Client: My target is a DUF1795 domain-containing protein from Pantoea, and I have an 80-residue minibinder for it.

Target sequence: MSDLPELTDDATVVVAREGGMAFLPGLRAERRFMLGELPPPEKQRVCHALEQAMPLGEPEEKAAQVGSGDQRYFRIQIQYATRRESGTIVLLIPEQVAPPELQALWRDGK

Starting binder: GLEARVLDPRNLIVEVRDPELNITNRYRVSPRGNPHLISNEVDERILDRVPDEVVRRSRRRMLEEAERLGAEVRERLARQ

Modelled complex:
Amino acid sequence: MSDLPELTDDATVVVAREGGMAFLPGLRAERRFMLGELPPPEKQRVCHALEQAMPLGEPEEKAAQVGSGDQRYFRIQIQYATRRESGTIVLLIPEQVAPPELQALWRDGK
Amino acid sequence: GLEARVLDPRNLIVEVRDPELNITNRYRVSPRGNPHLISNEVDERILDRVPDEVVRRSRRRMLEEAERLGAEVRERLARQ
């Protein structure tokens, strides 16, 4: 399976932190990154964080397992539309193994 | 425009075609409404002659249509 498609300006990345004792899905904060609207250094930072996160992510179907025991996890949703393909990729990354670059994206927002 | 149909309502598999560009995408739509690409059929001879922006715009609209159709199917199933 291909890992990360080459992201273009038509890609949108949404990062959310889910799970934990007080998690309410309808009220969670999201950080949205529309790559076509980002200055180049910020785009590079988002893409780098995604490259670090890709090998650590669990698929969307495993949300109950990843969030078991009231564990927090990051949900990364990537909507992409390249010349060759379009779709959505979802990665669920336990907070305790999240790369610092991903944690910084969530903390700093955009 | 785009032609969309449900291939498997139980598994939320939908198909979206752009007949002008001869692109056919099939998606499985997750319970949260995310269309995950499962197949992408293209005619490279046509796409080689189409500007990138036109192709990417069509693919974005195909993704949006898959989200819409998946939501419609999910709503119908919830009423049963």

Where does it sit?

Consultant: It lies along the target's Ser86 to Val90 strand and the preceding loop, Thr82 to Glu85, with the target's acidic Asp10, Glu18 and Glu60 also in reach. All structures and binding outcomes here are computed predictions, not measurements. Each candidate mutates the template, meaning the best binder so far.

Client: Take Arg32 to Trp with Arg59 to Asp. Arg32 forms a salt bridge with target Glu18 and lies against target Arg75. Arg59 hydrogen bonds to the target backbone from Thr82 to Arg84 and also contacts Glu85 and Ser86.

Consultant: The modelled interaction gets much weaker, with no reliable placement of the binder. Lost polar contacts may be responsible, but the two mutations cannot be separated.

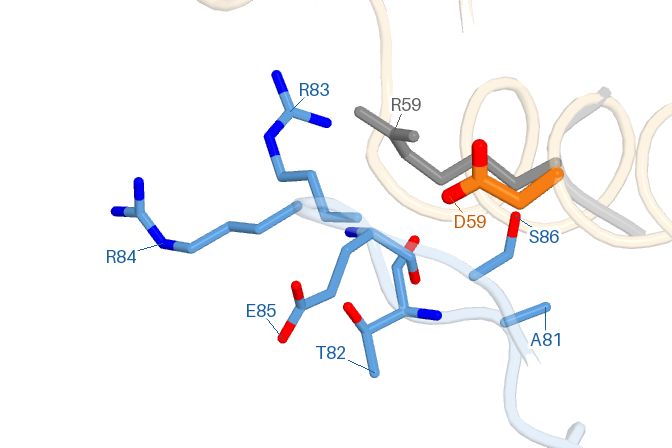
Arg59 to Asp overlaid on the earlier pose, with the old side chain gray, the new one orange and target Ala81 to Ser86 blue. These views use one predicted model apiece and draw its polar contacts as dashes; only those that persist from model to model count as bonds in the text.

Client: What about Pro35 to Trp? The proline's backbone hydrogen bonds to that of target Thr88.

Consultant: That is predicted to be strongly deleterious, and no dependable pose emerges. A bulky indole probably does not fit where the strands pair.

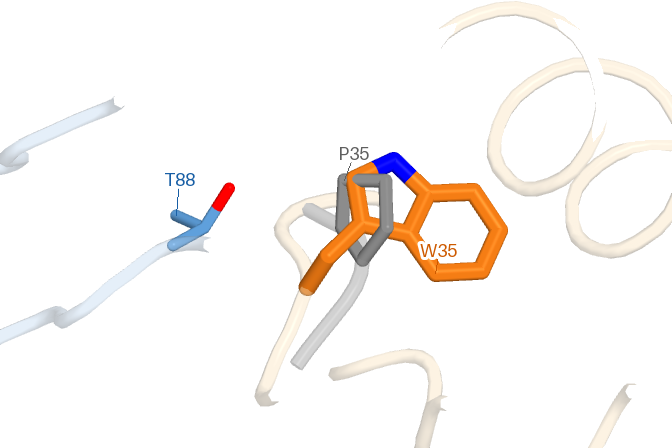
Pro35 to Trp beside target Thr88.

Client: Asn40 hydrogen bonds to the backbone of target Arg84. How does Asn40 to Lys fare?

Consultant: It is far inferior by the score, leaving the binding geometry uncertain. Lysine may be too long to reproduce that bond, and it brings positive charge toward an arginine.

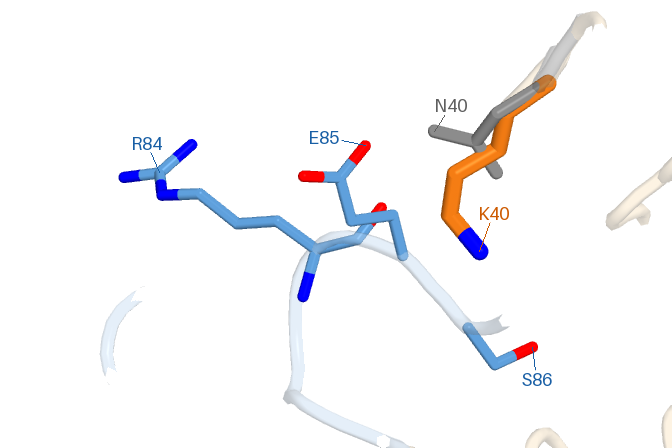
Asn40 to Lys overlaid on the earlier pose, near target Arg84, Glu85 and Ser86.

Client: And Arg60 to Lys, where the binder makes a salt bridge with target Asp10?

Consultant: It is predicted to be neutral, so the template stays. Lysine touches Asp10 without the bridge, suggesting that this pairing adds little.

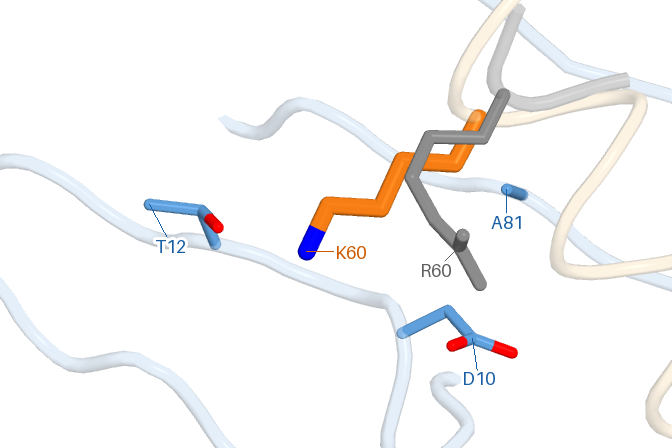
Arg60 to Lys with target Asp10, Thr12 and Ala81.

Client: Ser30 hydrogen bonds to target Glu60. What does Ser30 to Ile do?

Consultant: The predicted effect is strongly negative, and the binder has no convincing placement. A purely hydrophobic side chain likely makes a poor neighbour for that carboxylate.

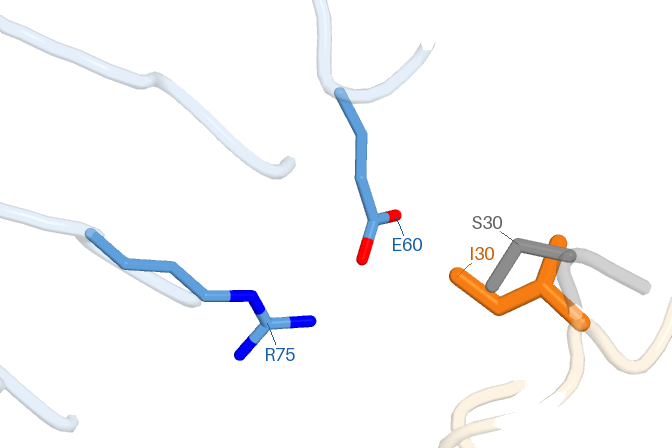
Ser30 to Ile near target Glu60 and Arg75.

Client: How about Arg59 to Asn? From the second helix, the arginine stretches along target Thr82 to Ser86, bonding to the loop's backbone.

Consultant: The modelled interaction gets stronger, and this becomes the template. Asn59 hydrogen bonds to the backbones of target Thr82 and Ser86. Binder Asn40 and Val42 now nestle against target Glu85 and Arg84 respectively, although binder Val50 loses its bond to target Arg83. A compact neutral amide may suit this arginine-bearing loop better than another positive charge.

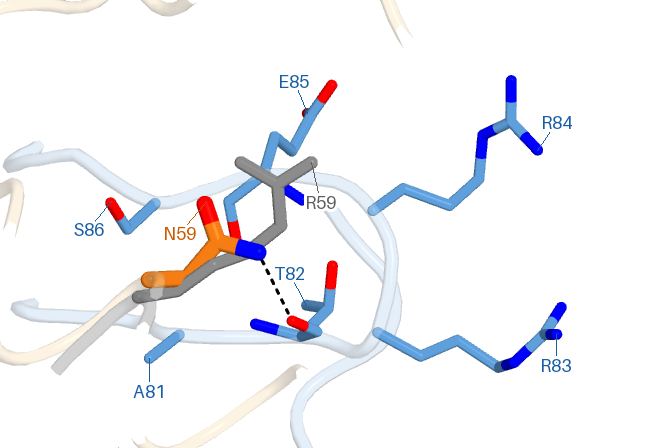
Arg59 to Asn against target Ala81 to Ser86.

Client: With Asn59 in place, consider Asn40 to Asp. Asn40 bonds to target Arg84's backbone and rests on Glu85.

Consultant: This candidate is far inferior by the score and lacks a trustworthy pose. Aspartate has the same size but no side-chain hydrogen bond donor, and Glu85 may repel it.

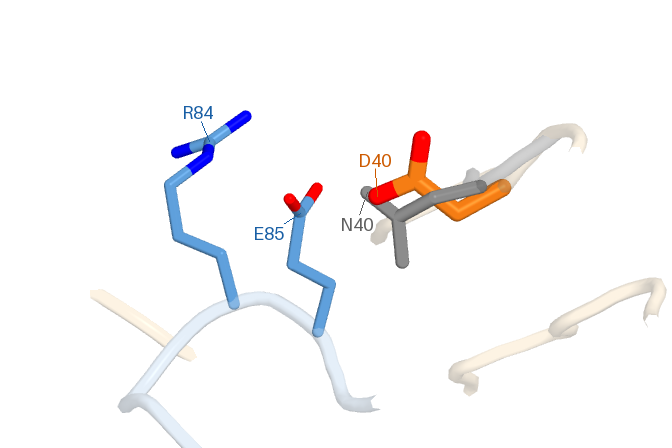
Asn40 to Asp overlaid on the earlier pose, beside target Arg84 and Glu85.

Client: And Asn40 to Gln, at those same contacts with target Arg84 and Glu85?

Consultant: The modelled interaction gets much weaker, again without a settled pose. Glutamine keeps the amide but adds a methylene, so reach seems to matter as well as chemistry.

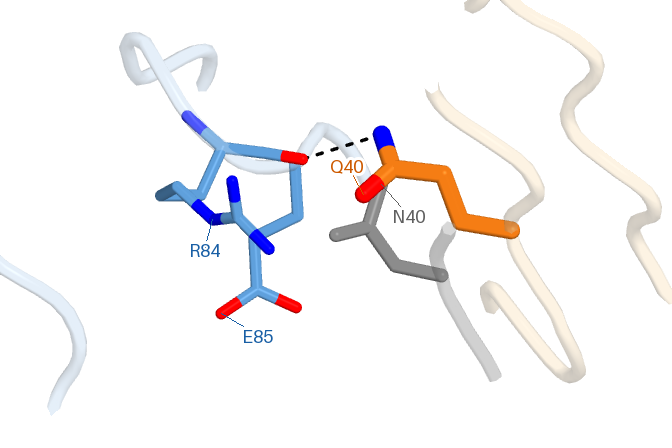
Asn40 to Gln beside target Arg84 and Glu85.

Client: What follows from Ser30 to Lys, replacing the hydroxyl bonded to target Glu60?

Consultant: The score is essentially unchanged, and the template keeps serine. Lysine only grazes target Glu61, while binder Pro31 meets target Glu60 and binder Leu47 loses its bond to target Arg83. The serine's bond appears dispensable when the replacement is polar.

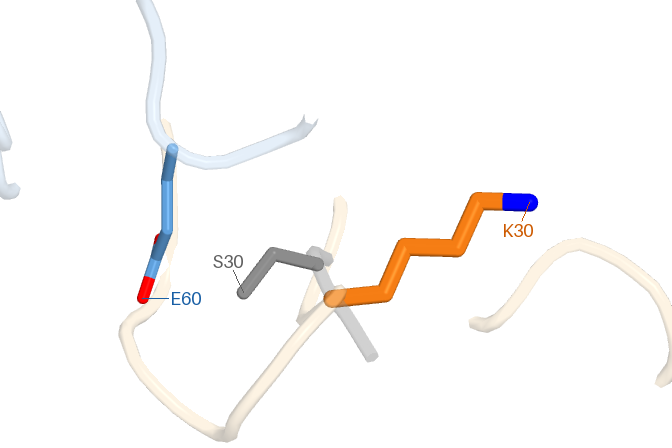
Ser30 to Lys near target Glu60.

Client: Consider Arg56 to Asn with Arg60 to Glu. Arg56 bridges to target Asp10 and leans on Thr8 and Thr82, while Arg60 now just brushes target Asp10 and Ala81.

Consultant: Together they are predicted to be highly deleterious. Asn56 keeps the Thr82 contact and bonds to target Arg83's backbone, but the salt bridge is gone, and the new glutamate sits against Ala81, close to Asp10. Trading attraction for repulsion is the likely cost.

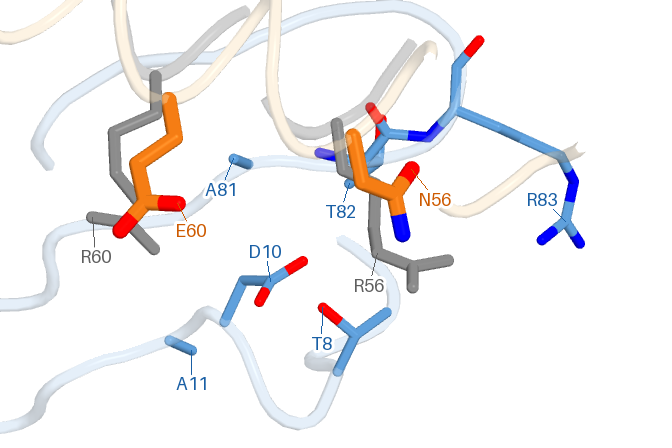
Arg56 to Asn and Arg60 to Glu around target Thr8, Asp10 and Ala81 to Arg83.

Client: What about Arg32 to Ile? This loop arginine pairs with target Glu18 but also lies against the positive Arg75 of the target.

Consultant: The predicted effect is neutral, and it is not carried forward. Isoleucine rests on target Glu60, and binder Asn59 gains contact with target Ala81. Losing an attraction and a repulsion together may roughly cancel.

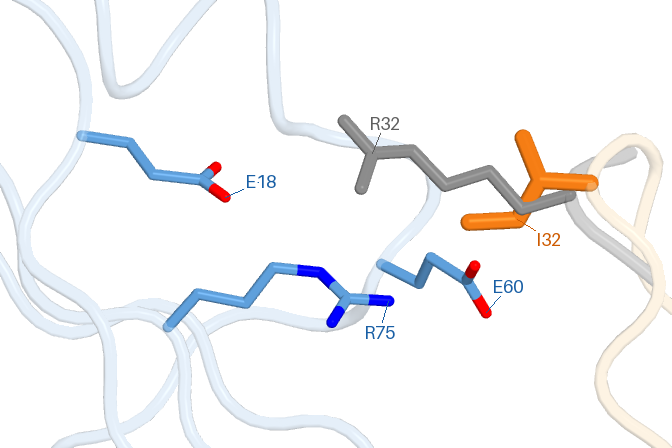
Arg32 to Ile among target Glu18, Glu60 and Arg75.

Client: Val42, in a binder loop, sits against target Arg84. How does Val42 to Phe compare?

Consultant: It is inferior by the score. The ring still meets Arg84, but binder Asn40 loses its contact with target Glu85, so the extra bulk may disturb the neighbouring fit.

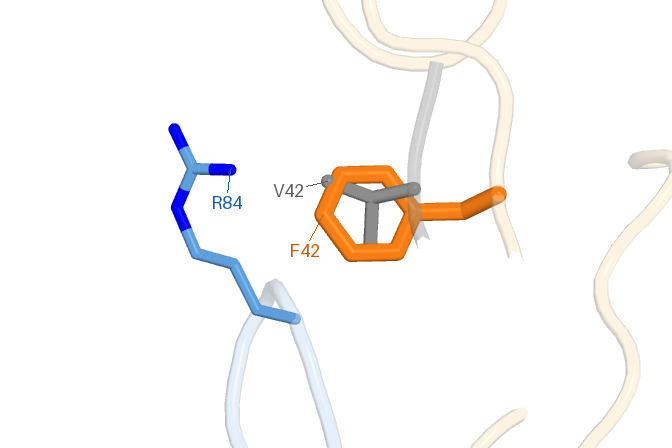
Val42 to Phe against target Arg84.

Client: Take Asp48 to Glu with Asp52 to Glu. Asp48 hardly reaches target Arg83, whereas Asp52 forms a salt bridge with it.

Consultant: The modelled interaction holds about steady, so both aspartates stay. Glu48 makes no consistent target contact, and Glu52 touches Arg83 without the bridge. Keeping negative charge nearby may be enough.

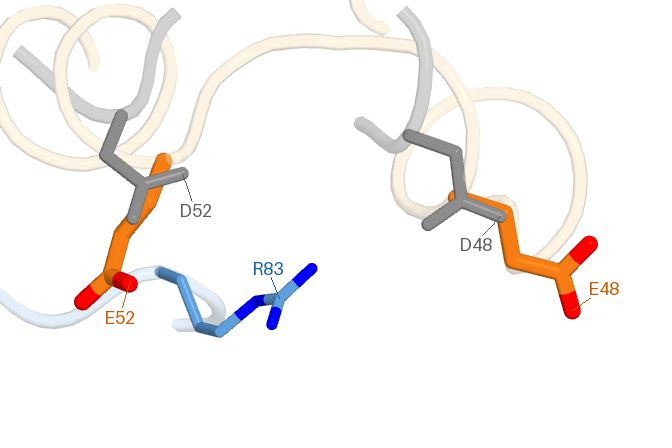
Asp48 to Glu and Asp52 to Glu around target Arg83.

Client: And Arg56 to Phe with Arg60 to Phe? The first arginine contacts target Thr8, Asp10 and Thr82, and the second skims Asp10 and Ala81.

Consultant: The predicted effect is negative. Phe56 lies on target Thr82 and Arg83, Phe60 makes only glancing contacts, and binder Asn34 gains contact with target Val90. That packing apparently cannot replace the Asp10 salt bridge, though neither mutation is isolated.

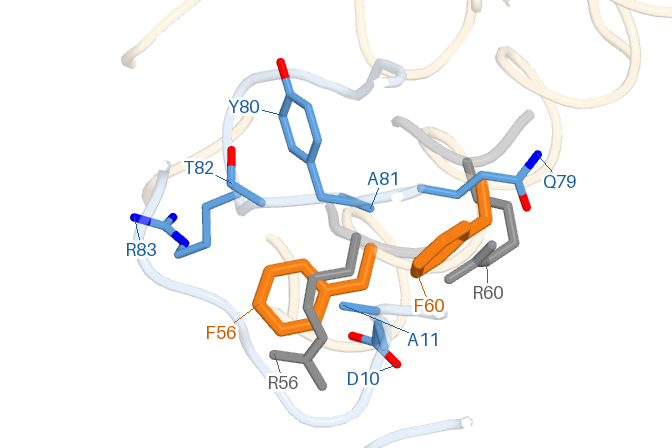
Arg56 to Phe and Arg60 to Phe near target Asp10, Ala11 and Gln79 to Arg83.

Client: What does Asn59 to Ser do? The amide bonds to the backbones of target Thr82 and Ser86 and lies against Glu85.

Consultant: It is predicted to be strongly deleterious. Serine keeps the Thr82 bond and its main-chain bond to Ser86, and touches target Ala81. However, the side-chain bond to Ser86 disappears, as does binder Val42's contact with target Arg84. Serine is probably too short to span the loop.

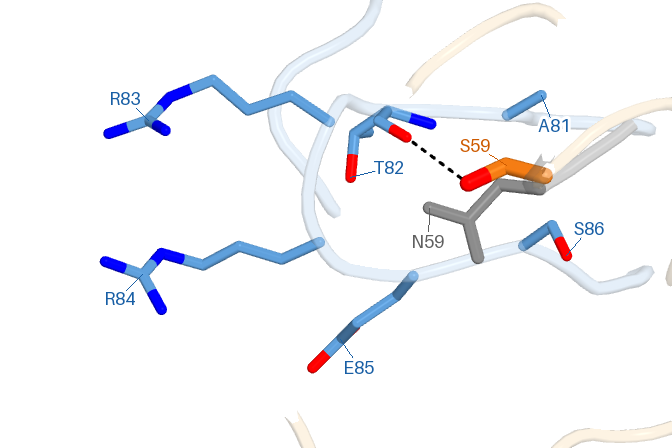
Asn59 to Ser against target Ala81 to Ser86.

Client: How about Ser30 to Thr, at the hydrogen bond to target Glu60?

Consultant: It is level with the template by the score and is not adopted. Threonine keeps the bond and adds packing, perhaps offset by binder His36 losing its bonds to target Glu60 and Thr88. Since threonine also branches, isoleucine's problem looks more like hydrophobicity than branching.

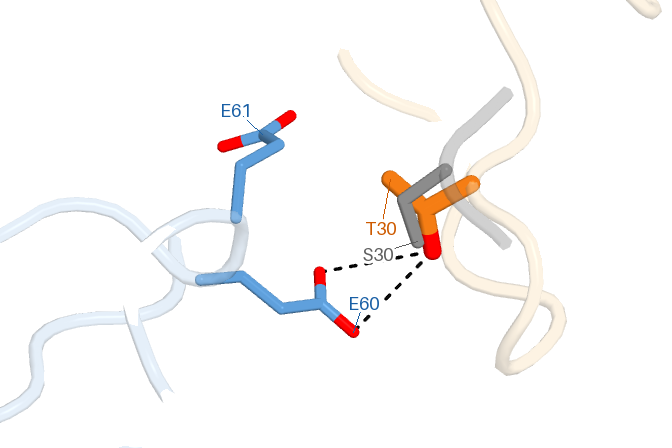
Ser30 to Thr beside target Glu60 and Glu61.

Client: Consider Tyr27 to Ser with Glu67 to His. Tyr27 lies on target Ser86, bonding to its side chain and backbone, and Glu67 hydrogen bonds to target Gln79.

Consultant: The modelled interaction gets far weaker, with no reliable pose to inspect. The replacements may fail to reach those partners, but either could be responsible.

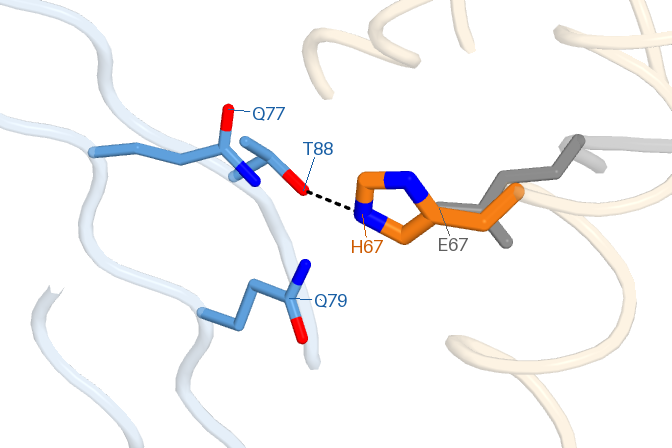
Glu67 to His near target Gln77, Gln79 and Thr88.

Client: Glu44, in the binder's first helix, forms a salt bridge with target Arg84. What about Glu44 to Asp?

Consultant: That is predicted to be neutral, leaving the template as it is. The bridge survives, so charge seems to matter more than length here.

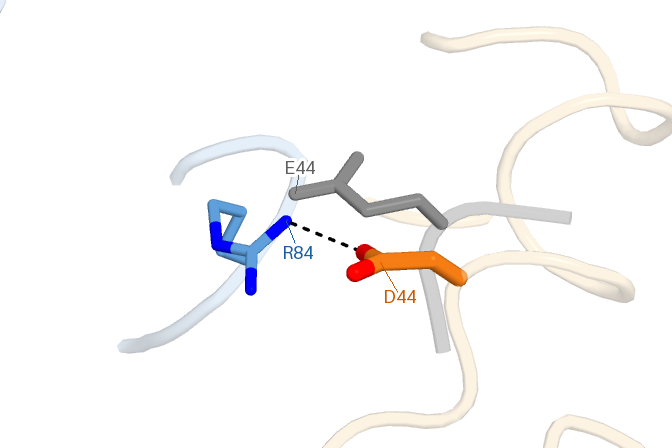
Glu44 to Asp beside target Arg84.

Client: And Asn34 to Ser with Pro35 to Ala? Asn34 bonds to target Glu60 and touches Thr88, whose backbone pairs with that of Pro35.

Consultant: This candidate is superior by the score and becomes the template. Ser34 stays against Thr88 but drops the Glu60 bond, while Ala35 keeps the pairing and makes a further backbone bond to Thr88. Alanine has the backbone NH that proline lacks, which may favor strand pairing, although the credit belongs to the mutations jointly.

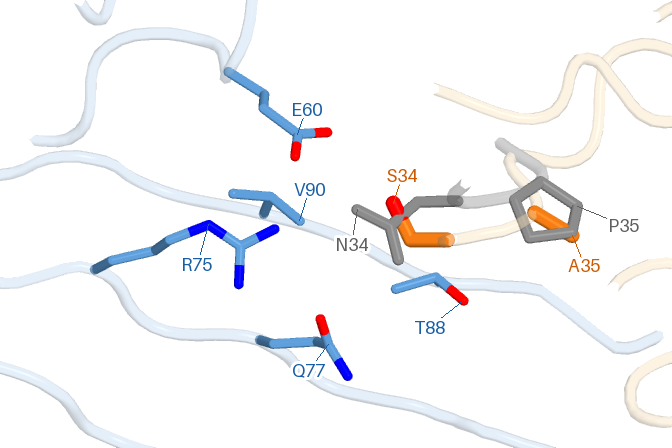
Asn34 to Ser and Pro35 to Ala with target Glu60, Arg75, Gln77, Thr88 and Val90.

Client: Which design comes out best overall?

Consultant: The one carrying Asn34 to Ser, Pro35 to Ala and Arg59 to Asn. It is far superior to the start by the score, with a confidently predicted interface.

Final binder: GLEARVLDPRNLIVEVRDPELNITNRYRVSPRGSAHLISNEVDERILDRVPDEVVRRSNRRMLEEAERLGAEVRERLARQ

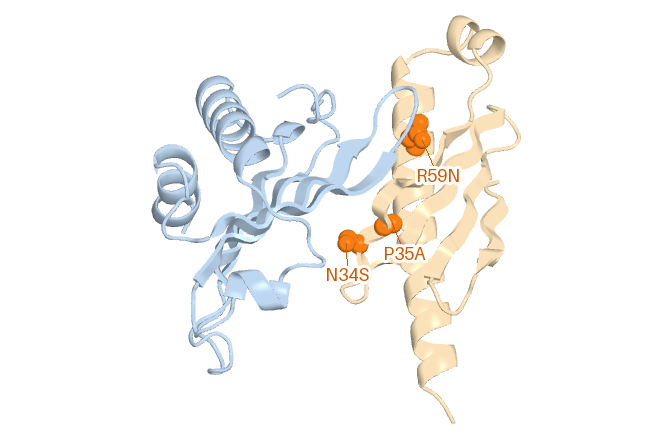
The final complex, with the target pale blue, the binder pale orange and side chains that differ from the start as orange spheres.

Client: So what does this target want from a binder?

Consultant: The predictions favor closely fitted hydrogen bonds to its backbone. That means asparagine at binder positions 40 and 59, gripping the target's Thr82 to Ser86 stretch, and small residues at 34 and 35 against target Thr88. Judging from paired mutations, they also favor keeping Arg56 by target Asp10, and Tyr27 and Glu67 by target Ser86 and Gln79.

There is more freedom elsewhere on the binder. Either acid serves at 44, 48 and 52, near target Arg83 and Arg84, while 30 accepts lysine or threonine, 32 accepts isoleucine and 60 accepts lysine. The predictions disfavor aromatic bulk at 35 or 42, a purely hydrophobic residue at 30, stripping the positive charge that faces target Asp10, shortening Asn59, and even conservative changes to Asn40.